Engineer: The target is a bacterial ABC transporter substrate-binding protein: MLAGRGSGEAAPSGPVVREETKSLDQLHREAKAEGGTLVVYAGGDTATQQDGNKAAFEKTFPGITVKMVVDYSKFHDARLDTQLATGTLVPDVVQLQTLQDFPRWKAEGALLPYKPAGFSRIHPAFKDSDGAWTGIFVDAFSIIHNTGQTGSAPPTTAADLLDPRWKGRIVSTFPNDDDAVLFLYKLIVDRYGWDWLARFVAQDVAWVRGTQEPADRVEAGTAAVALGTDGALVPGAGTNTRFVVPATDPFMAWAQRAAILKGAKHPAAAKLYLNWWLSEQTQSDFYMWPVRTDVAPPQGYRPIWEYRNANFAGFERFMGDRRLVEAFRQQLTLYVGEVHGAPSPGWLGLHPGR

The starting minibinder is: EEIVLRFTYDDFIDYLRDLIRYFENSDDEDAEDYVYQLRRMLRDALEGDEDDRERFLEYVGEPFYFRDLEDGGEERELTISIDGDRVVAVIRPV

Analyst: All structures here are computed, so every binding effect is a prediction rather than a measurement.

Engineer: Would D18S, Y22R and E70D be worth keeping for binding?

Analyst: Yes, predicted binding improves, making this the running best. Binder helix position 18 gives up a salt bridge to target K74, and position 22 loses target W347 but keeps L348. The shortened loop residue 70 holds its contacts, while binder D11 gains a salt bridge to target R322. No substitution can be credited alone.

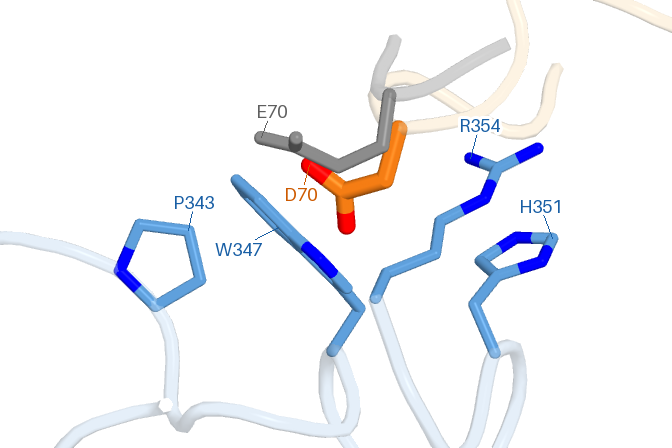
E70D beside target W347, H351 and R354, with the old side chain gray, the new one orange and target residues blue. Throughout, dashed lines are the polar contacts of just the one model drawn; the text counts only contacts that most of the models share.

Engineer: Do R17M and L19F tend to improve or spoil binding?

Analyst: They are predicted to spoil it badly, leaving no reliable pose. In the binder's first helix, R17 pairs with target E326 and hydrogen-bonds to Q330, while L19 grazes L348. Methionine cannot replace those polar bonds, which may explain the loss.

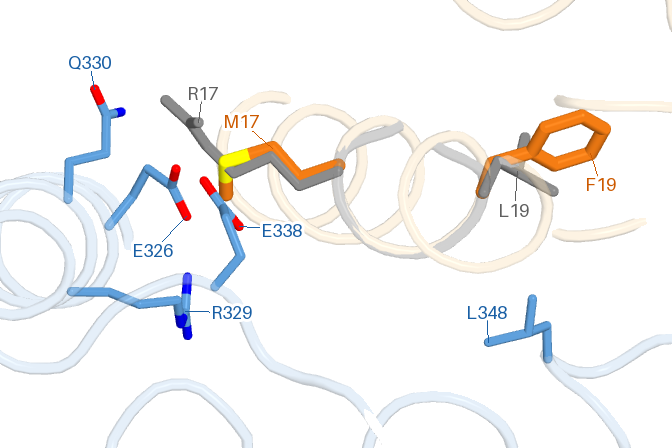
R17M and L19F overlaid on the earlier pose, near target E326, Q330 and L348.

Engineer: Should I worry that L5Q, R6K and L46Q might wreck binding?

Analyst: Yes, predicted binding is far worse, with no trustworthy placement. On the binder's first strand, L5 rests against target A78, R79 and G349, and R6 makes backbone hydrogen bonds with A78 and T82. Position 46 has no steady contact to lose, so I suspect the strand changes.

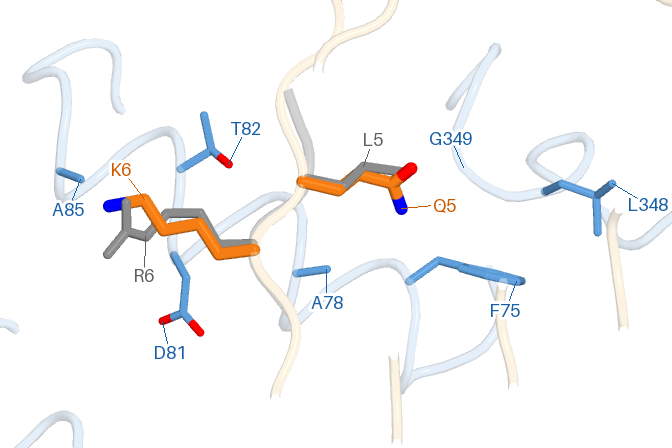
L5Q and R6K overlaid on the earlier pose, near target A78, D81 and T82.

Engineer: Are Y15F, L19V and R22W worth adopting?

Analyst: No, modelled binding declines sharply and the pose becomes uncertain. All three binder positions border target L348. Y15 also touches target F75 and hydrogen-bonds to the L348 backbone. Phenylalanine lacks the hydroxyl for that bond, a plausible but unisolated cause.

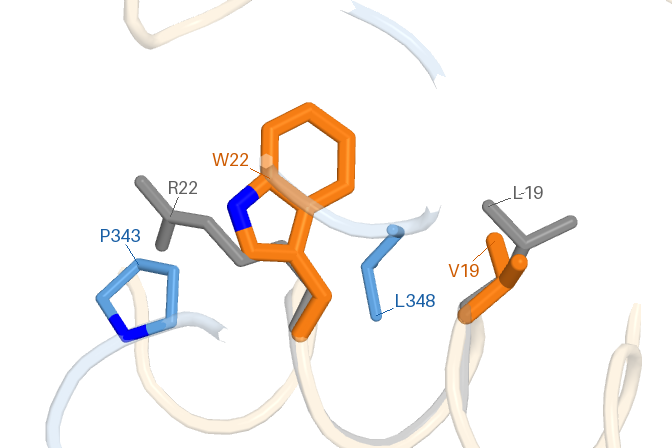
R22W and L19V overlaid on the earlier pose, near target P343 and L348.

Engineer: Do L5A, F7M and R21P help or hurt?

Analyst: They are expected to hurt greatly, and no dependable complex emerges. Binder L5 and F7 both cover target A78, and alanine offers much less surface. Proline removes binder R21's salt bridge to target E338 and may also distort the helix.

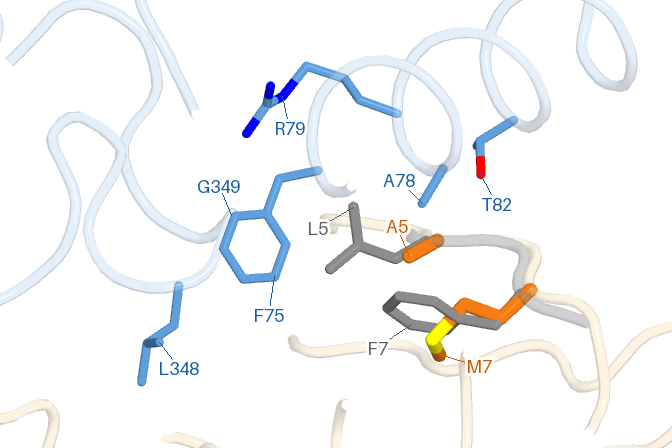
L5A and F7M overlaid on the earlier pose, near target F75, A78 and R79.

Engineer: I'm worried about L5Y with D10Y. Should I be?

Analyst: Yes, binding is predicted to worsen greatly, without a credible pose. Tyrosine may fit poorly where binder L5 meets target A78 and R79. The other tyrosine removes a binder acid lying against target R322 and R323.

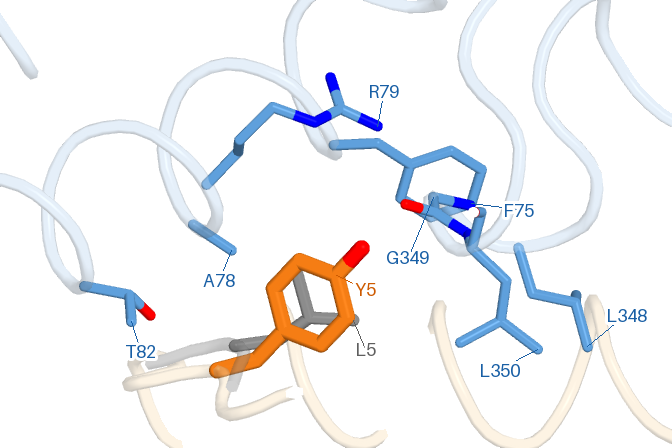
L5Y among target A78, R79, T82 and G349.

Engineer: If R22Y and L46F were adopted, would they be worth keeping?

Analyst: Yes, computed binding improves greatly, and this becomes the running best. The restored binder Y22 touches target W347 as well as L348. In the binder's second helix, position 46 goes from no steady contact to lying against target R323, E326 and A327, with a backbone hydrogen bond to R323. Both rings plausibly bury more surface, though their shares are unknown.

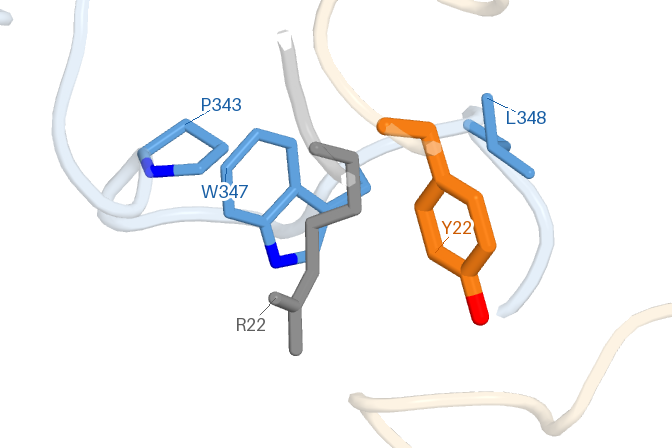
R22Y beside target P343, W347 and L348.

Engineer: Which way do S18D and D71E move binding?

Analyst: Far downward, in the predictions. Binder D18 regains its salt bridge to target K74 but sits near the like charge of D177, which may offset it. Binder loop residue 71 keeps its bridge to target R354 and adds a hydrogen bond to H351. Extra polar bonds need not make a better design.

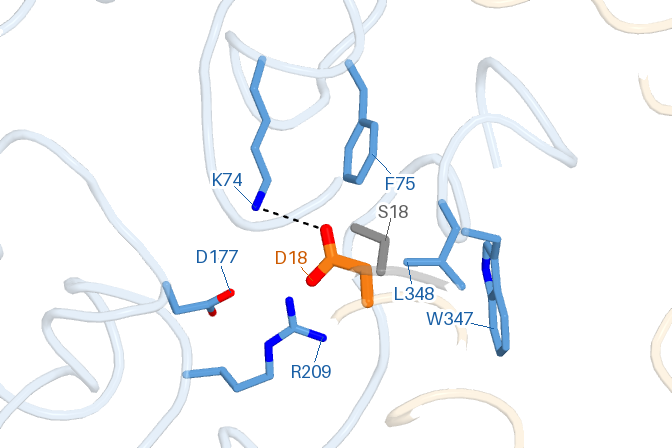
S18D near target K74, D177 and L348.

Engineer: Could R6I and D14A wreck binding?

Analyst: Yes, the predicted loss is large, and no convincing pose remains. Alanine removes the salt bridges from binder helix residue D14 to target K74 and R329. Isoleucine replaces the long binder side chain lying along target D81, T82 and A85. Either could matter.

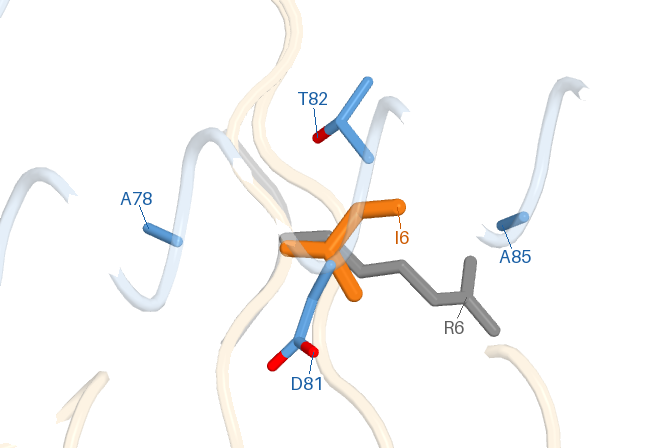
R6I overlaid on the earlier pose, near target A78, D81, T82 and A85.

Engineer: Would V4A, R6I and R21Q be worth keeping?

Analyst: No, predicted binding declines steeply. Binder position 4 now only brushes target T82, and position 6 loses its backbone bond to A78, suggesting a loosened strand. Binder Q21 still touches target V339 but lacks arginine's salt bridge to D177 and hydrogen bond to the N176 backbone.

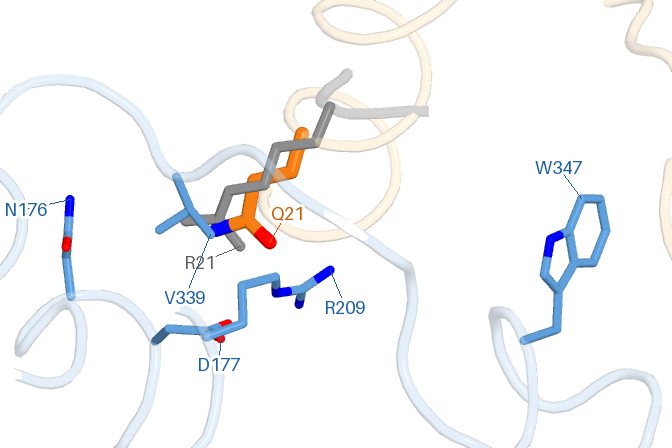
R21Q near target N176, D177 and V339.

Engineer: Do V4L and R21P tend to improve or spoil it?

Analyst: They spoil modelled binding severely. Binder L4 touches target T82 without valine's backbone hydrogen bond, and binder L5 and R6 lose links to target A78. Proline at 21, like glutamine, keeps only target V339. Both the strand and the helix seem to lose their hold.

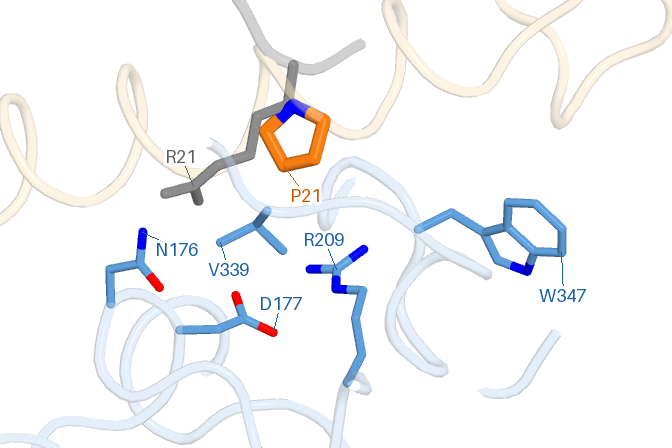
R21P near target N176, D177 and V339.

Engineer: Should A45L, F46L and D70E worry me?

Analyst: Yes, binding is expected to be far worse. Binder positions 45 and 46 both lose steady target contact, suggesting that leucine cannot stand in for the ring at 46. The longer acid at binder position 70 also loses a hydrogen bond to the target W347 backbone.

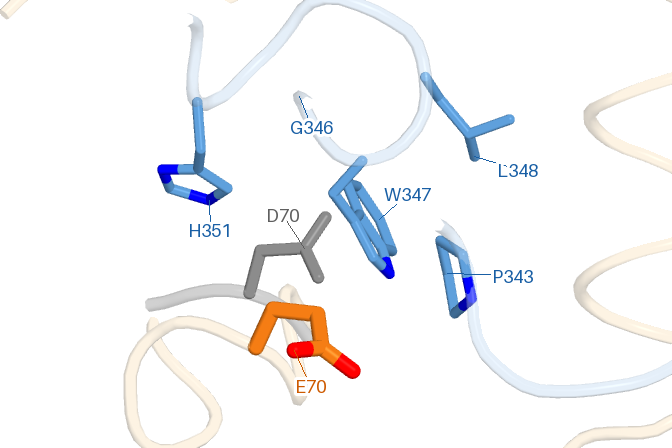
D70E near target G346, W347 and H351.

Engineer: Are R6M and A45L worth adopting?

Analyst: No, predicted binding declines. Binder M6 keeps arginine's contacts, and L45 only skims target R323, as alanine does. Elsewhere, binder T8 leaves target R104 and binder D70 loses its bond to target W347. The substituted residues' own contacts don't explain the decline.

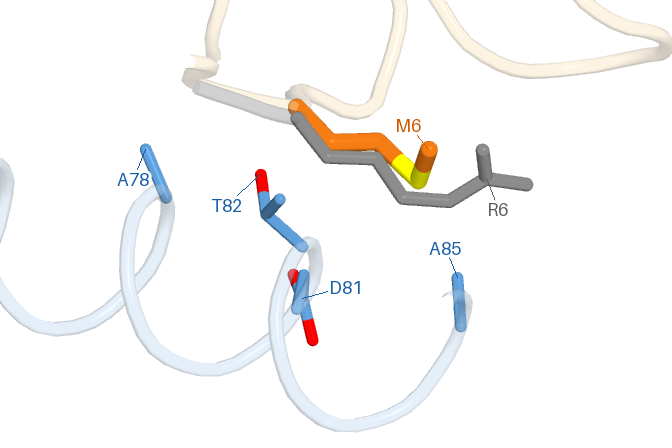
R6M beside target A78, D81, T82 and A85.

Engineer: Do R17H and A45L help or hurt?

Analyst: They help predicted binding, giving a new running best. Binder H17 trades a salt bridge with target E326 for a hydrogen bond and still touches R329. Being mostly neutral, it may relieve arginine's repulsion with R329 while keeping a polar bond unavailable to methionine. Binder L45 still hardly reaches target R323, but neither substitution is tested alone.

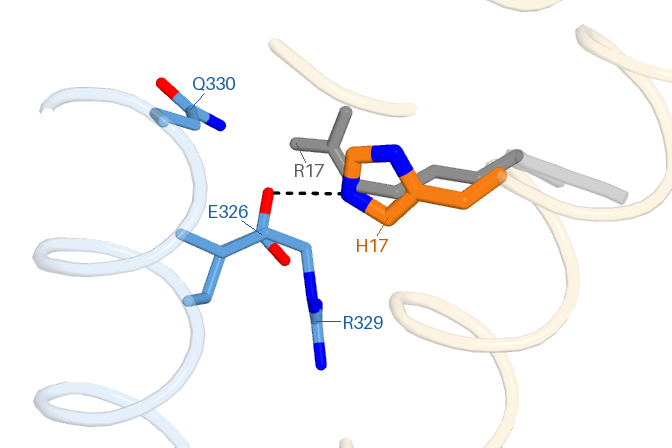
R17H beside target E326, R329 and Q330.

Engineer: Might V4S, L19F and F46Y wreck binding?

Analyst: Yes, computed binding worsens greatly. Binder S4 adds a hydrogen bond to target T82, and F19 keeps contact with L348. Binder Y46, however, leaves target R323, E326 and A327 and only grazes Q330. Its hydroxyl may not suit that site.

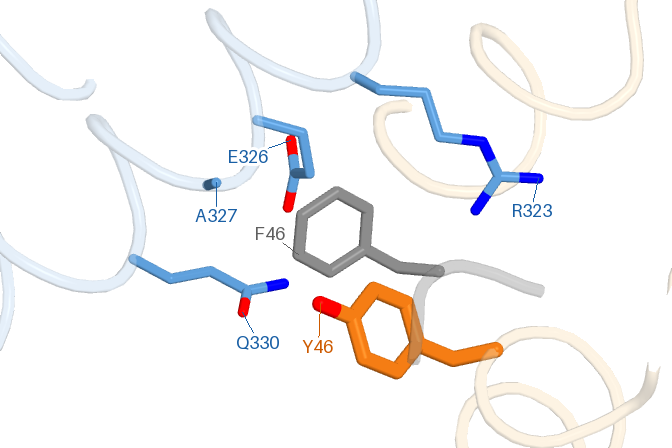
F46Y near target R323, E326, A327 and Q330.

Engineer: Would L5I and T8S be worth keeping?

Analyst: No, predicted binding falls sharply, with no reliable pose. Binder L5 lies on target A78 and R79, and loop residue T8 on R104. Isoleucine branches closer to the backbone and serine drops a methyl, so even small shape changes may matter here.

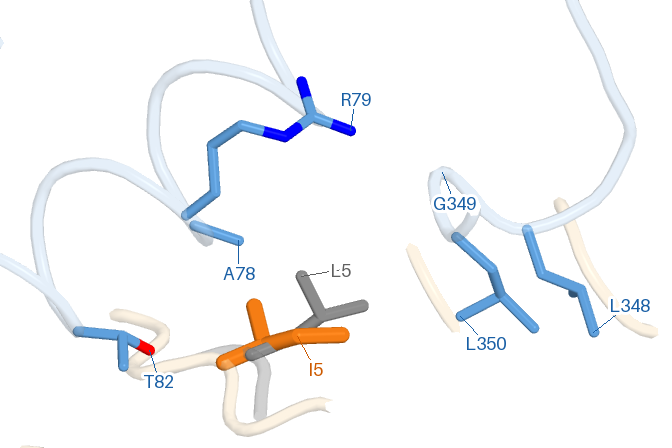
L5I overlaid on the earlier pose, near target A78, R79 and T82.

Engineer: Which design is best overall?

Analyst: The one carrying R17H, D18S, A45L, L46F and E70D, with Y22 restored. It has a confidently modelled interface and is predicted to bind far better than the start: EEIVLRFTYDDFIDYLHSLIRYFENSDDEDAEDYVYQLRRMLRDLFEGDEDDRERFLEYVGEPFYFRDLDDGGEERELTISIDGDRVVAVIRPV

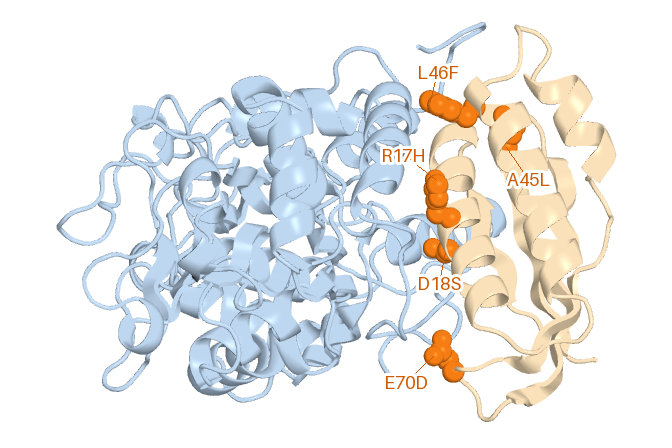
The final complex, with the target pale blue, the binder pale orange and side chains that differ from the start as orange spheres.

Engineer: What does this target want from a binder?

Analyst: The predictions favor a strand with V4, L5, R6 and F7 along the target helix spanning A78 to A85, secured by backbone hydrogen bonds. They favor binder tyrosines at 15 and 22 and leucine at 19 around target L348, and phenylalanine at 46 against target R323, E326 and A327.

Among polar positions, they favor an acid at binder 14 for target K74 and R329, histidine at 17 for E326, a small neutral residue at 18, and arginine at 21 for D177. Short acids at binder 70 and 71 suit the target loop from W347 to R354.

They argue against reshaping the strand, putting proline at 21, swapping F46 for leucine or tyrosine, and adding a salt bridge beside a like charge. Every round combines substitutions, so these preferences remain inferences.